Side-chain swaps in a minibinder against a leucine-rich repeat protein

The target is a leucine-rich repeat domain-containing protein from Candidatus Lokiarchaeota archaeon.

Target sequence: MSDIKFVEYKGVKYKILSDPDHMDFLNLSGLDIEDITDVKNLEKVKNLKSLILKDNRITKIAGLGNLMDLEYLILNGNNIRKIEGLDKLKS

Starting binder: EETYDIFAIILKSKKKAEEILEEIEEESGGEELFIFEVKKKKNPLFAFASKNPSKKLQEKIEKALLKEYKEQ

Modelled complex:
């Protein structure tokens, strides 16, 4: 049994997929995202295990504080200048 | 201006994170990686950060971490 949920960025919905190994993952690579908080409903996703944000234009890590189950996060290919914002994941 | 690539992954221990770091650095020719523990609970989350990484280094890190994540 799998639950499919959506987040939304610039009017487009992106599916959260579950695989048989109990991984809930979301791939938002290559969308020219500048501010993670512009992704609607991202904070509302429960049980998200893997978040891929590769090749965007992100400058700071924000908006991830409610992703308590995150196990894999990819932020390469962005414009991050400071390693901060991950402390919200330390709950 | 300096930028960072950041990867975070659940690993069994700090020792495992250090082993992965050493393997990547051995192959990378001296580009710097930084690790730190984001979560100290039963399932610790580690961050790997690379300052101004080459494309080759970016690919090596991503491949190594994805392989480890799928094996756990």
């Amino acid at each position: 049994m799998s639950d499919i949920k959506f987040v939304e960025y610039k009017g487009v919905k992106y599916k959260i997929l579950s695989d048989p190994d109990h991984m809930d993952f979301l791939n938002l690579s290559g969308l020219d995202i500048e501010d993670i908080t512009d992704v609607k409903n991202l904070e509302k996703v429960k049980n998200l295990k893997s978040l891929i944000l590769k090749d965007n234009r992100i400058t700071k890590i924000a908006g991830l504080g409610n992703l308590m189950d995150l196990e894999y996060l990819i932020l390469n290919g962005n414009n991050i200048r400071k390693i901060e914002g991950l402390d919200k994941l330390k709950s | 201006e300096e930028t960072y690539d950041i990867f975070a992954i659940i690993l069994k221990s700090k020792k495992k994170a250090e082993e992965i770091l050493e393997e990547i650095e051995e192959e990378s020719g001296g580009e710097e990686l930084f690790i730190f523990e984001v979560k100290k609970k039963k399932n610790p989350l580690f961050a790997f950060a690379s300052k101004n990484p080459s494309k080759k280094l970016q690919e090596k890190i991503e491949k190594a971490l994805l392989k480890e994540y799928k094996e756990q």

All structures and outcomes here are computed, and none has been confirmed by experiment.

What does I6L/A49G, in a loop and the third strand, do to the starting binder?

Result: It is predicted to destabilize the complex. Leu6 keeps Ile6's backbone hydrogen bond to target Leu75, but rests against target Ile61 and Leu75 instead of Ile80 and Ile83. Gly49 also loses alanine's light touch on target Ile83, so poorer coverage of that hydrophobic residue may be the cost.

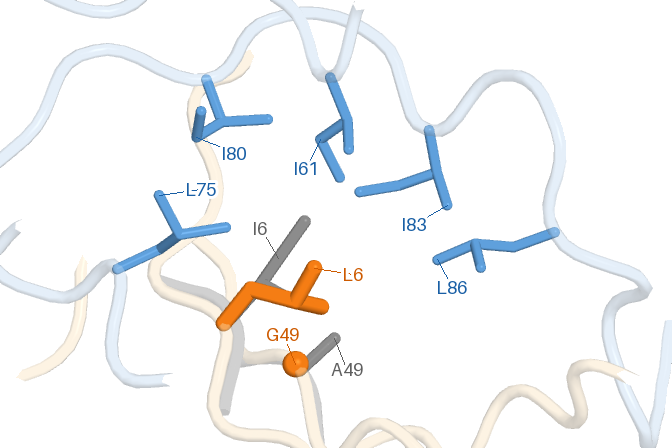
I6L/A49G near target Ile61, Leu75, Ile80 and Ile83, with old side chains gray, new ones orange and target residues blue. Here and below, any dashes link polar atoms that lie close in one sampled model; the description keeps to bonds found in a majority of the models.

How does the starting binder respond to D5N/Y69W, in a loop and the second helix?

Result: The mutant ranks about the same and is set aside. The larger Trp69 keeps target Tyr72 and trades Glu71 for Met23, Phe25 and Ser50. Asn5 gives up aspartate's contacts with target Asn76 and Gly77, and binder Glu1 loses its salt bridge to target Arg81. Gains and losses may cancel.

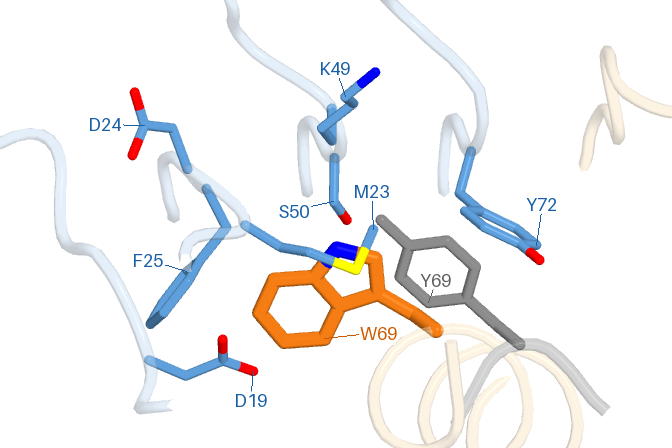
Y69W beside target Met23, Phe25, Ser50 and Tyr72.

What if K41M/L45A removes a loop charge and shortens a third-strand side chain?

Result: This is a predicted loss against the start. Lys41 met target Ser91 and Leu45 grazed target Leu70, Glu71 and Leu89, whereas neither replacement holds a contact. The binder also shifts, losing the Glu1 salt bridge and Tyr4's backbone hydrogen bond to target Ile80.

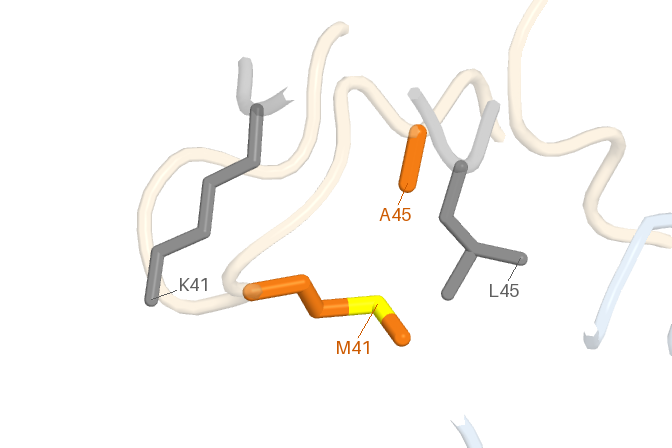
K41M/L45A, with the old binder laid onto the new pose and no target residue close enough to draw.

How does Y4G/I10T, in the opening loop and first strand, compare with the start?

Result: It ranks worse. Binder Tyr4 lay against target Arg81 and Ile83, while binder Ile10 paired its backbone with target Glu71. The mutant cannot be placed reliably, so its contacts are unknown. Glycine removes the ring and adds flexibility, which may loosen the loop, though Thr10 could contribute.

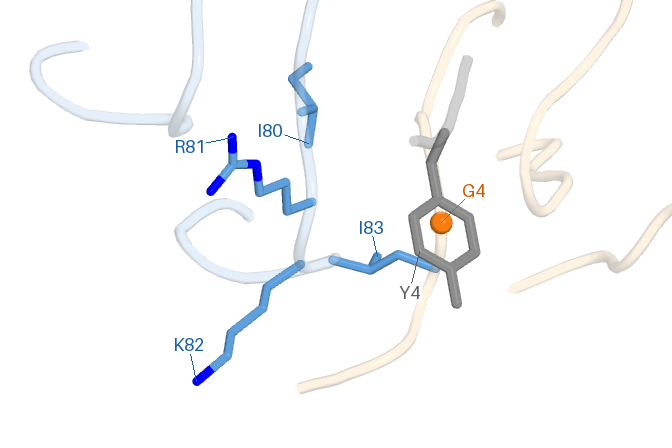
Y4G laid onto the earlier pose, near target Ile80, Arg81 and Ile83.

What follows when A8M/L45R lengthens side chains on the first and third strands?

Result: The pair is predicted to stabilize the complex and becomes the running best. Ala8 offered only a backbone hydrogen bond to target Leu73. Met8 keeps it and nestles against target Leu70, Glu71, Leu73 and Leu89, plausibly filling a largely hydrophobic space. Arg45 replaces leucine's glancing contacts with a hydrogen bond to the backbone of target Leu70. Either swap or both could be responsible.

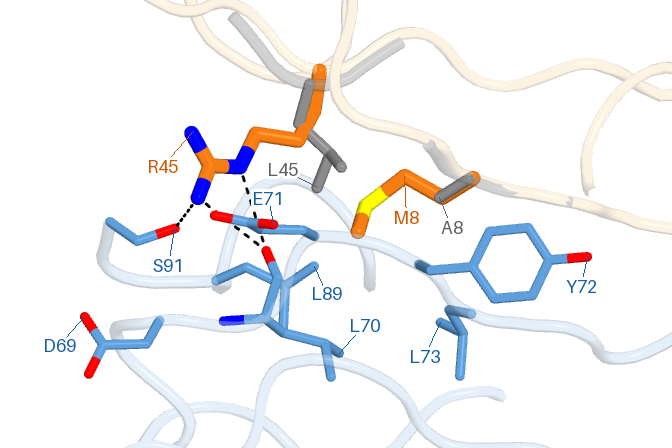
A8M/L45R among target Leu70, Glu71, Leu73 and Leu89.

On this new background, what comes of E1D/F36Y, at the N-terminus and on the second strand?

Result: The ranking is essentially unchanged, and the running best stays. Asp1 loses glutamate's salt bridge to target Arg81, and Tyr36 loses phenylalanine's packing against target Ile83 and Leu86. Neither contact appears to be essential.

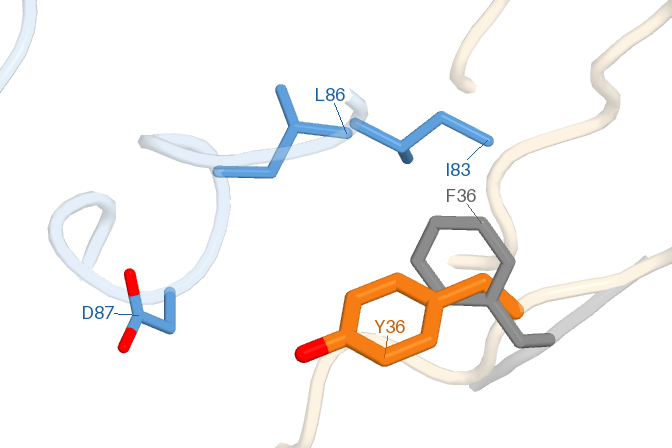
F36Y near target Ile83, Leu86 and Asp87.

How does the binder fare with L65P/Y69F, both in its second helix?

Result: The predicted loss is large. Leu65 only brushed target Tyr72, while binder Tyr69 packed there and hydrogen-bonded to target Glu71. No dependable arrangement emerges for the mutant. Phenylalanine lacks tyrosine's hydroxyl and proline tends to break helices, so both are plausible causes.

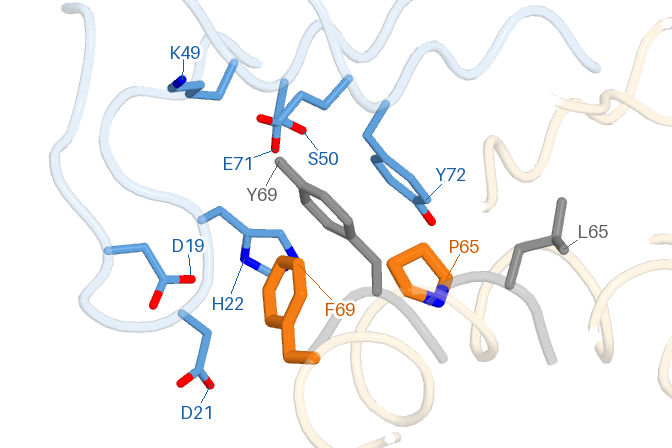
L65P/Y69F laid onto the earlier pose, near target Glu71 and Tyr72.

What is the effect of A49D/Y69H, on the third strand and second helix?

Result: The mutant ranks far worse than the running best, and its position on the target is uncertain. Ala49 sat at the edge of target Ile83, a hydrophobic setting that probably suits a carboxylate poorly. The shorter His69 may also fail to reproduce tyrosine's contacts with target Glu71 and Tyr72.

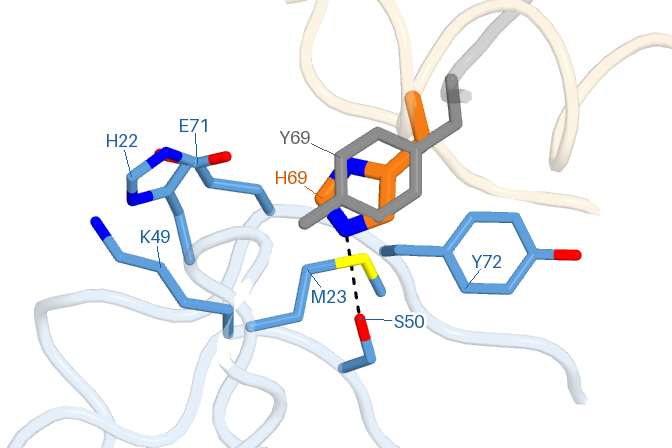
Y69H near target Met23, Glu71 and Tyr72.

What happens when R45K/L65E exchanges one basic strand residue for another and puts an acid in the second helix?

Result: It is predicted to destabilize the complex greatly. Arg45 donated a hydrogen bond to the backbone of target Leu70, but the mutant's model is too uncertain to show whether lysine does. Binder Leu65 had little target contact, so any harm from glutamate may arise within the binder's own fold.

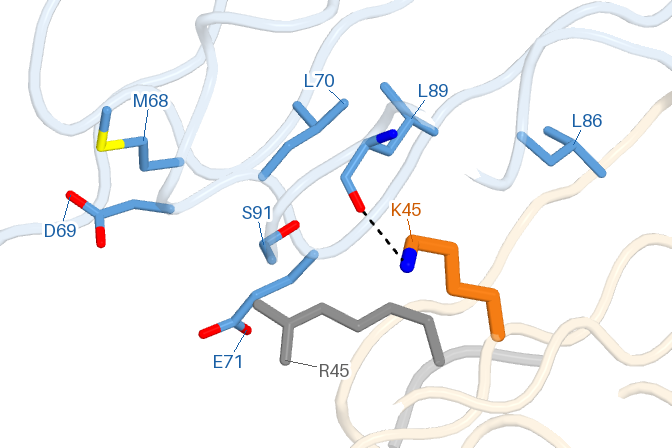
R45K near target Asp69, Leu70 and Leu89.

Where does E1D/A47I, with a shorter terminal acid and a bulkier third-strand residue, rank?

Result: It ranks better, and both swaps join the running best. Ile47 packs against target Leu86, which alanine scarcely reached, and Asp1 this time retains the salt bridge to target Arg81. Binder Val38 leaves target Leu86, while binder Ile6 gains target Ile61. Better hydrophobic filling by Ile47 is a reasonable explanation, although that swap is not tested alone.

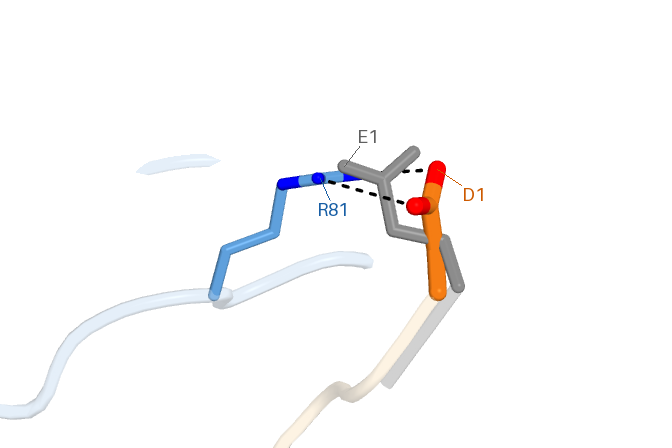
E1D beside target Arg81.

What does I6D/K70R, in the opening loop and second helix, do to that design?

Result: A large loss is predicted, with no trustworthy placement of the binder. Ile6 sat among target Ile61, Leu75 and Ile80, where burying aspartate's charge is expected to be costly. Binder Lys70 touched target His22, and arginine preserves its charge, making that swap the less likely cause.

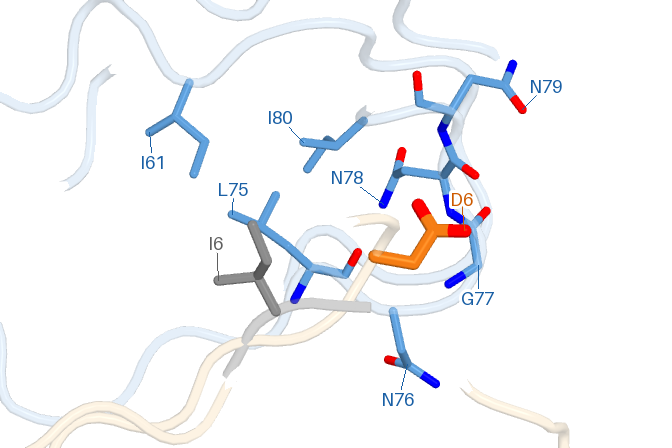
I6D laid onto the earlier pose, near target Ile61, Leu75 and Ile80.

What if M8F/I10A enlarges one first-strand side chain and trims another?

Result: There is no appreciable predicted change, so the mutant is not kept. Relative to methionine, Phe8 gives up target Leu70 but reaches Leu86 and Leu89, suggesting that this patch accepts different large hydrophobic groups. Ala10 preserves both the packing and the backbone hydrogen bond that isoleucine made with target Glu71.

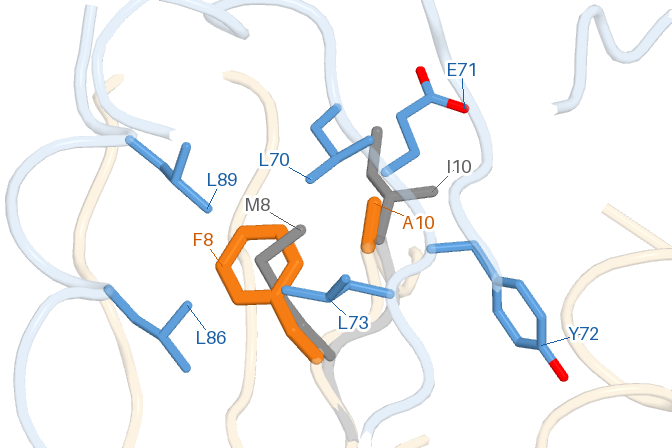
M8F/I10A among target Glu71, Leu73, Leu86 and Leu89.

How does I6L/V38Q, pairing a loop isomer with a polar second-strand residue, turn out?

Result: It ranks worse than the running best. Leu6 exchanges target Ile61 for Ile83, Gln38 skims target Leu86 and Asp87 where valine had no steady contact, and binder Arg45 gains target Leu89. These contacts do not readily explain the loss. Both mutants carrying Leu6 rank worse, hinting that isoleucine's shape fits better.

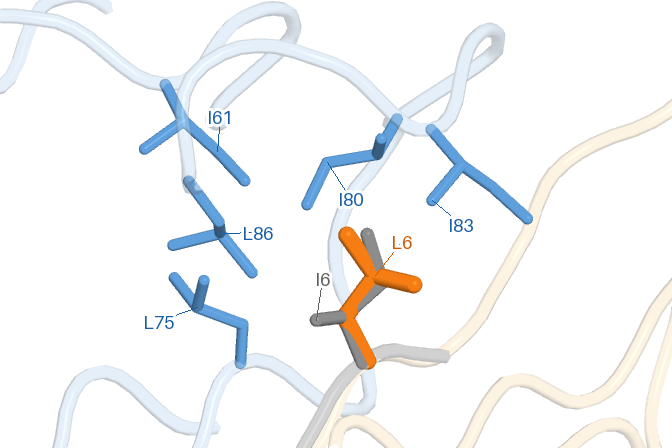
I6L near target Ile61, Leu75, Ile80 and Ile83.

What comes of D5E/I47Q, which lengthens a loop acid and puts an amide on the third strand?

Result: The pair is predicted to destabilize the complex severely, and the new contacts cannot be read with confidence. Asp5 touched target Asn76 and hydrogen-bonded to the backbone of target Gly77, a geometry that glutamate may overshoot. Polar Gln47 is probably a poorer partner than isoleucine for target Leu86.

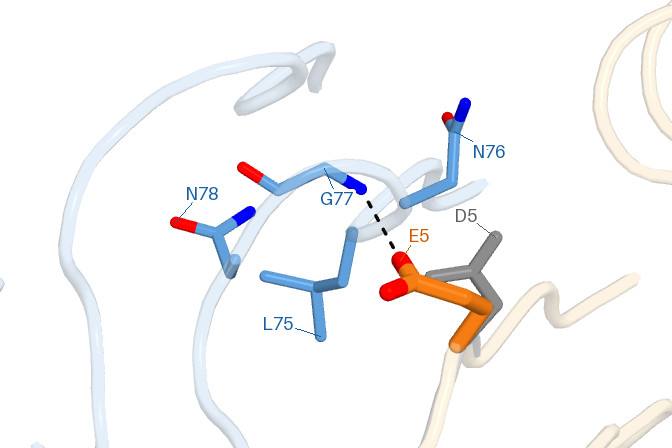
D5E near target Asn76, Gly77 and Asn78.

How does D1H/L65A, at the N-terminus and in the second helix, compare with the running best?

Result: It ranks far worse. His1 loses the salt bridge to target Arg81, and both Ala65 and binder Tyr69 are now out of contact with target Tyr72. Binder Ile6 and Phe7 lose some packing too, despite new hydrogen bonds to target Asn76. Since the salt bridge has vanished before without penalty, Leu65 may matter more, perhaps by supporting the helix.

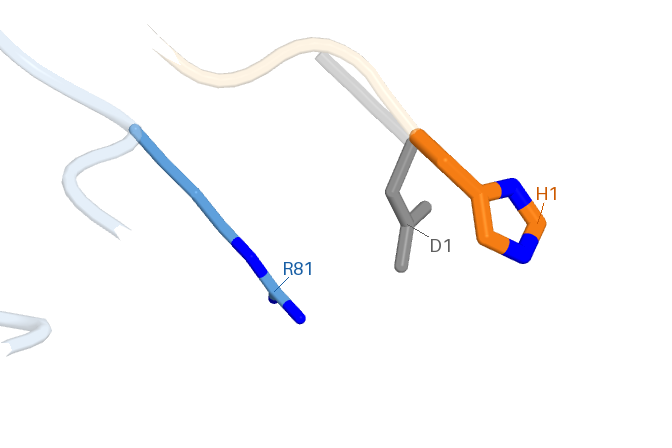
D1H beside target Arg81.

What happens when M8K/V38A adds a charge to the first strand and shrinks a second-strand residue?

Result: The outcome is a predicted loss. Lys8 hydrogen-bonds to the backbones of target Met68 and Leu89 and stays on Leu73, but sheds methionine's packing against Leu70 and Glu71. Ala38 meets target Lys90, and binder Arg45 and Tyr69 add hydrogen bonds. These additions may not repay the cost of placing a charge among leucines.

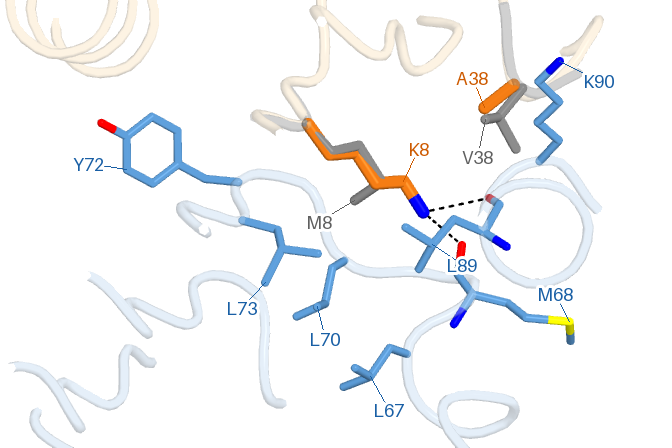
M8K/V38A near target Met68, Leu73, Leu89 and Lys90.

What is the effect of I10A/S50P, on the first and third strands?

Result: This is a predicted gain, and both swaps are carried forward. Ala10 retains isoleucine's contacts with target Glu71, and neither serine nor proline at binder position 50 steadily touches the target. Binder Gln58 gains a hydrogen bond to target Asn76. Proline might adjust the fold to allow this, but contacts at the swapped positions do not explain the gain.

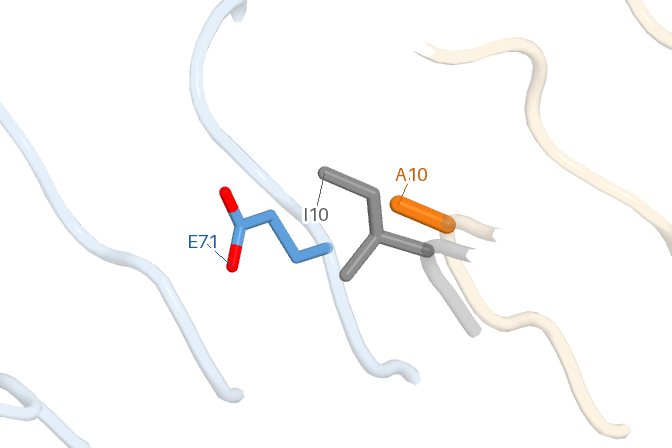
I10A beside target Glu71.

The overall best design carries E1D/A8M/I10A/L45R/A47I/S50P. It ranks far better than the start, and its interface is predicted with confidence.

Final binder: DETYDIFMIALKSKKKAEEILEEIEEESGGEELFIFEVKKKKNPRFIFAPKNPSKKLQEKIEKALLKEYKEQ

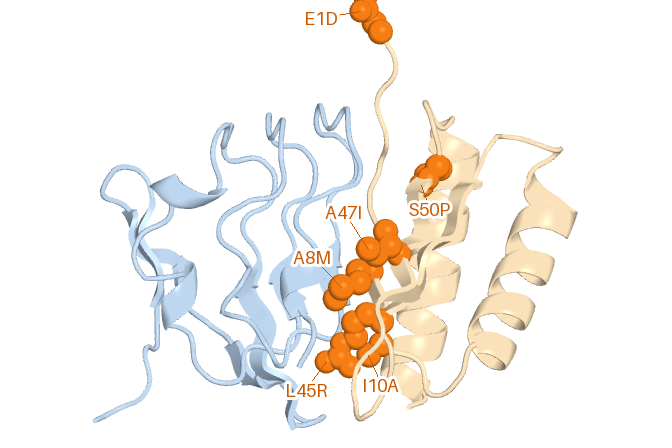
The whole final complex, with the target pale blue, the binder pale orange and side chains that differ from the start as orange spheres.

The predictions favor a binder that pairs its backbone with the target's, through binder positions 4, 6, 8 and 10 opposite target Ile80, Leu75, Leu73 and Glu71. Along this seam they favor hydrophobic side chains: isoleucine at 6 among target Ile61, Leu75 and Ile80, methionine or perhaps phenylalanine at 8 by target Leu73 and Leu89, and isoleucine at 47 against target Leu86. Alanine suffices at 10, accompanied in the best design by proline at 50.

Around that core, the favored design lays Tyr4 on target Arg81 and Ile83, Phe7 on target Ile74, and Ile9, Leu66 and Tyr69 on target Tyr72. Binder Asp5, Arg45, Gln58 and Tyr69 supply hydrogen bonds, and acids at 1 and 62 pair with target Arg81 and Lys54, though the former bridge seems dispensable. With the caution that every swap was made alongside another, the predictions argue against charge at binder positions 6, 8 and 49, leucine at 6, a polar residue at 47, glycine at 4, and replacing Leu65, however little it touches the target.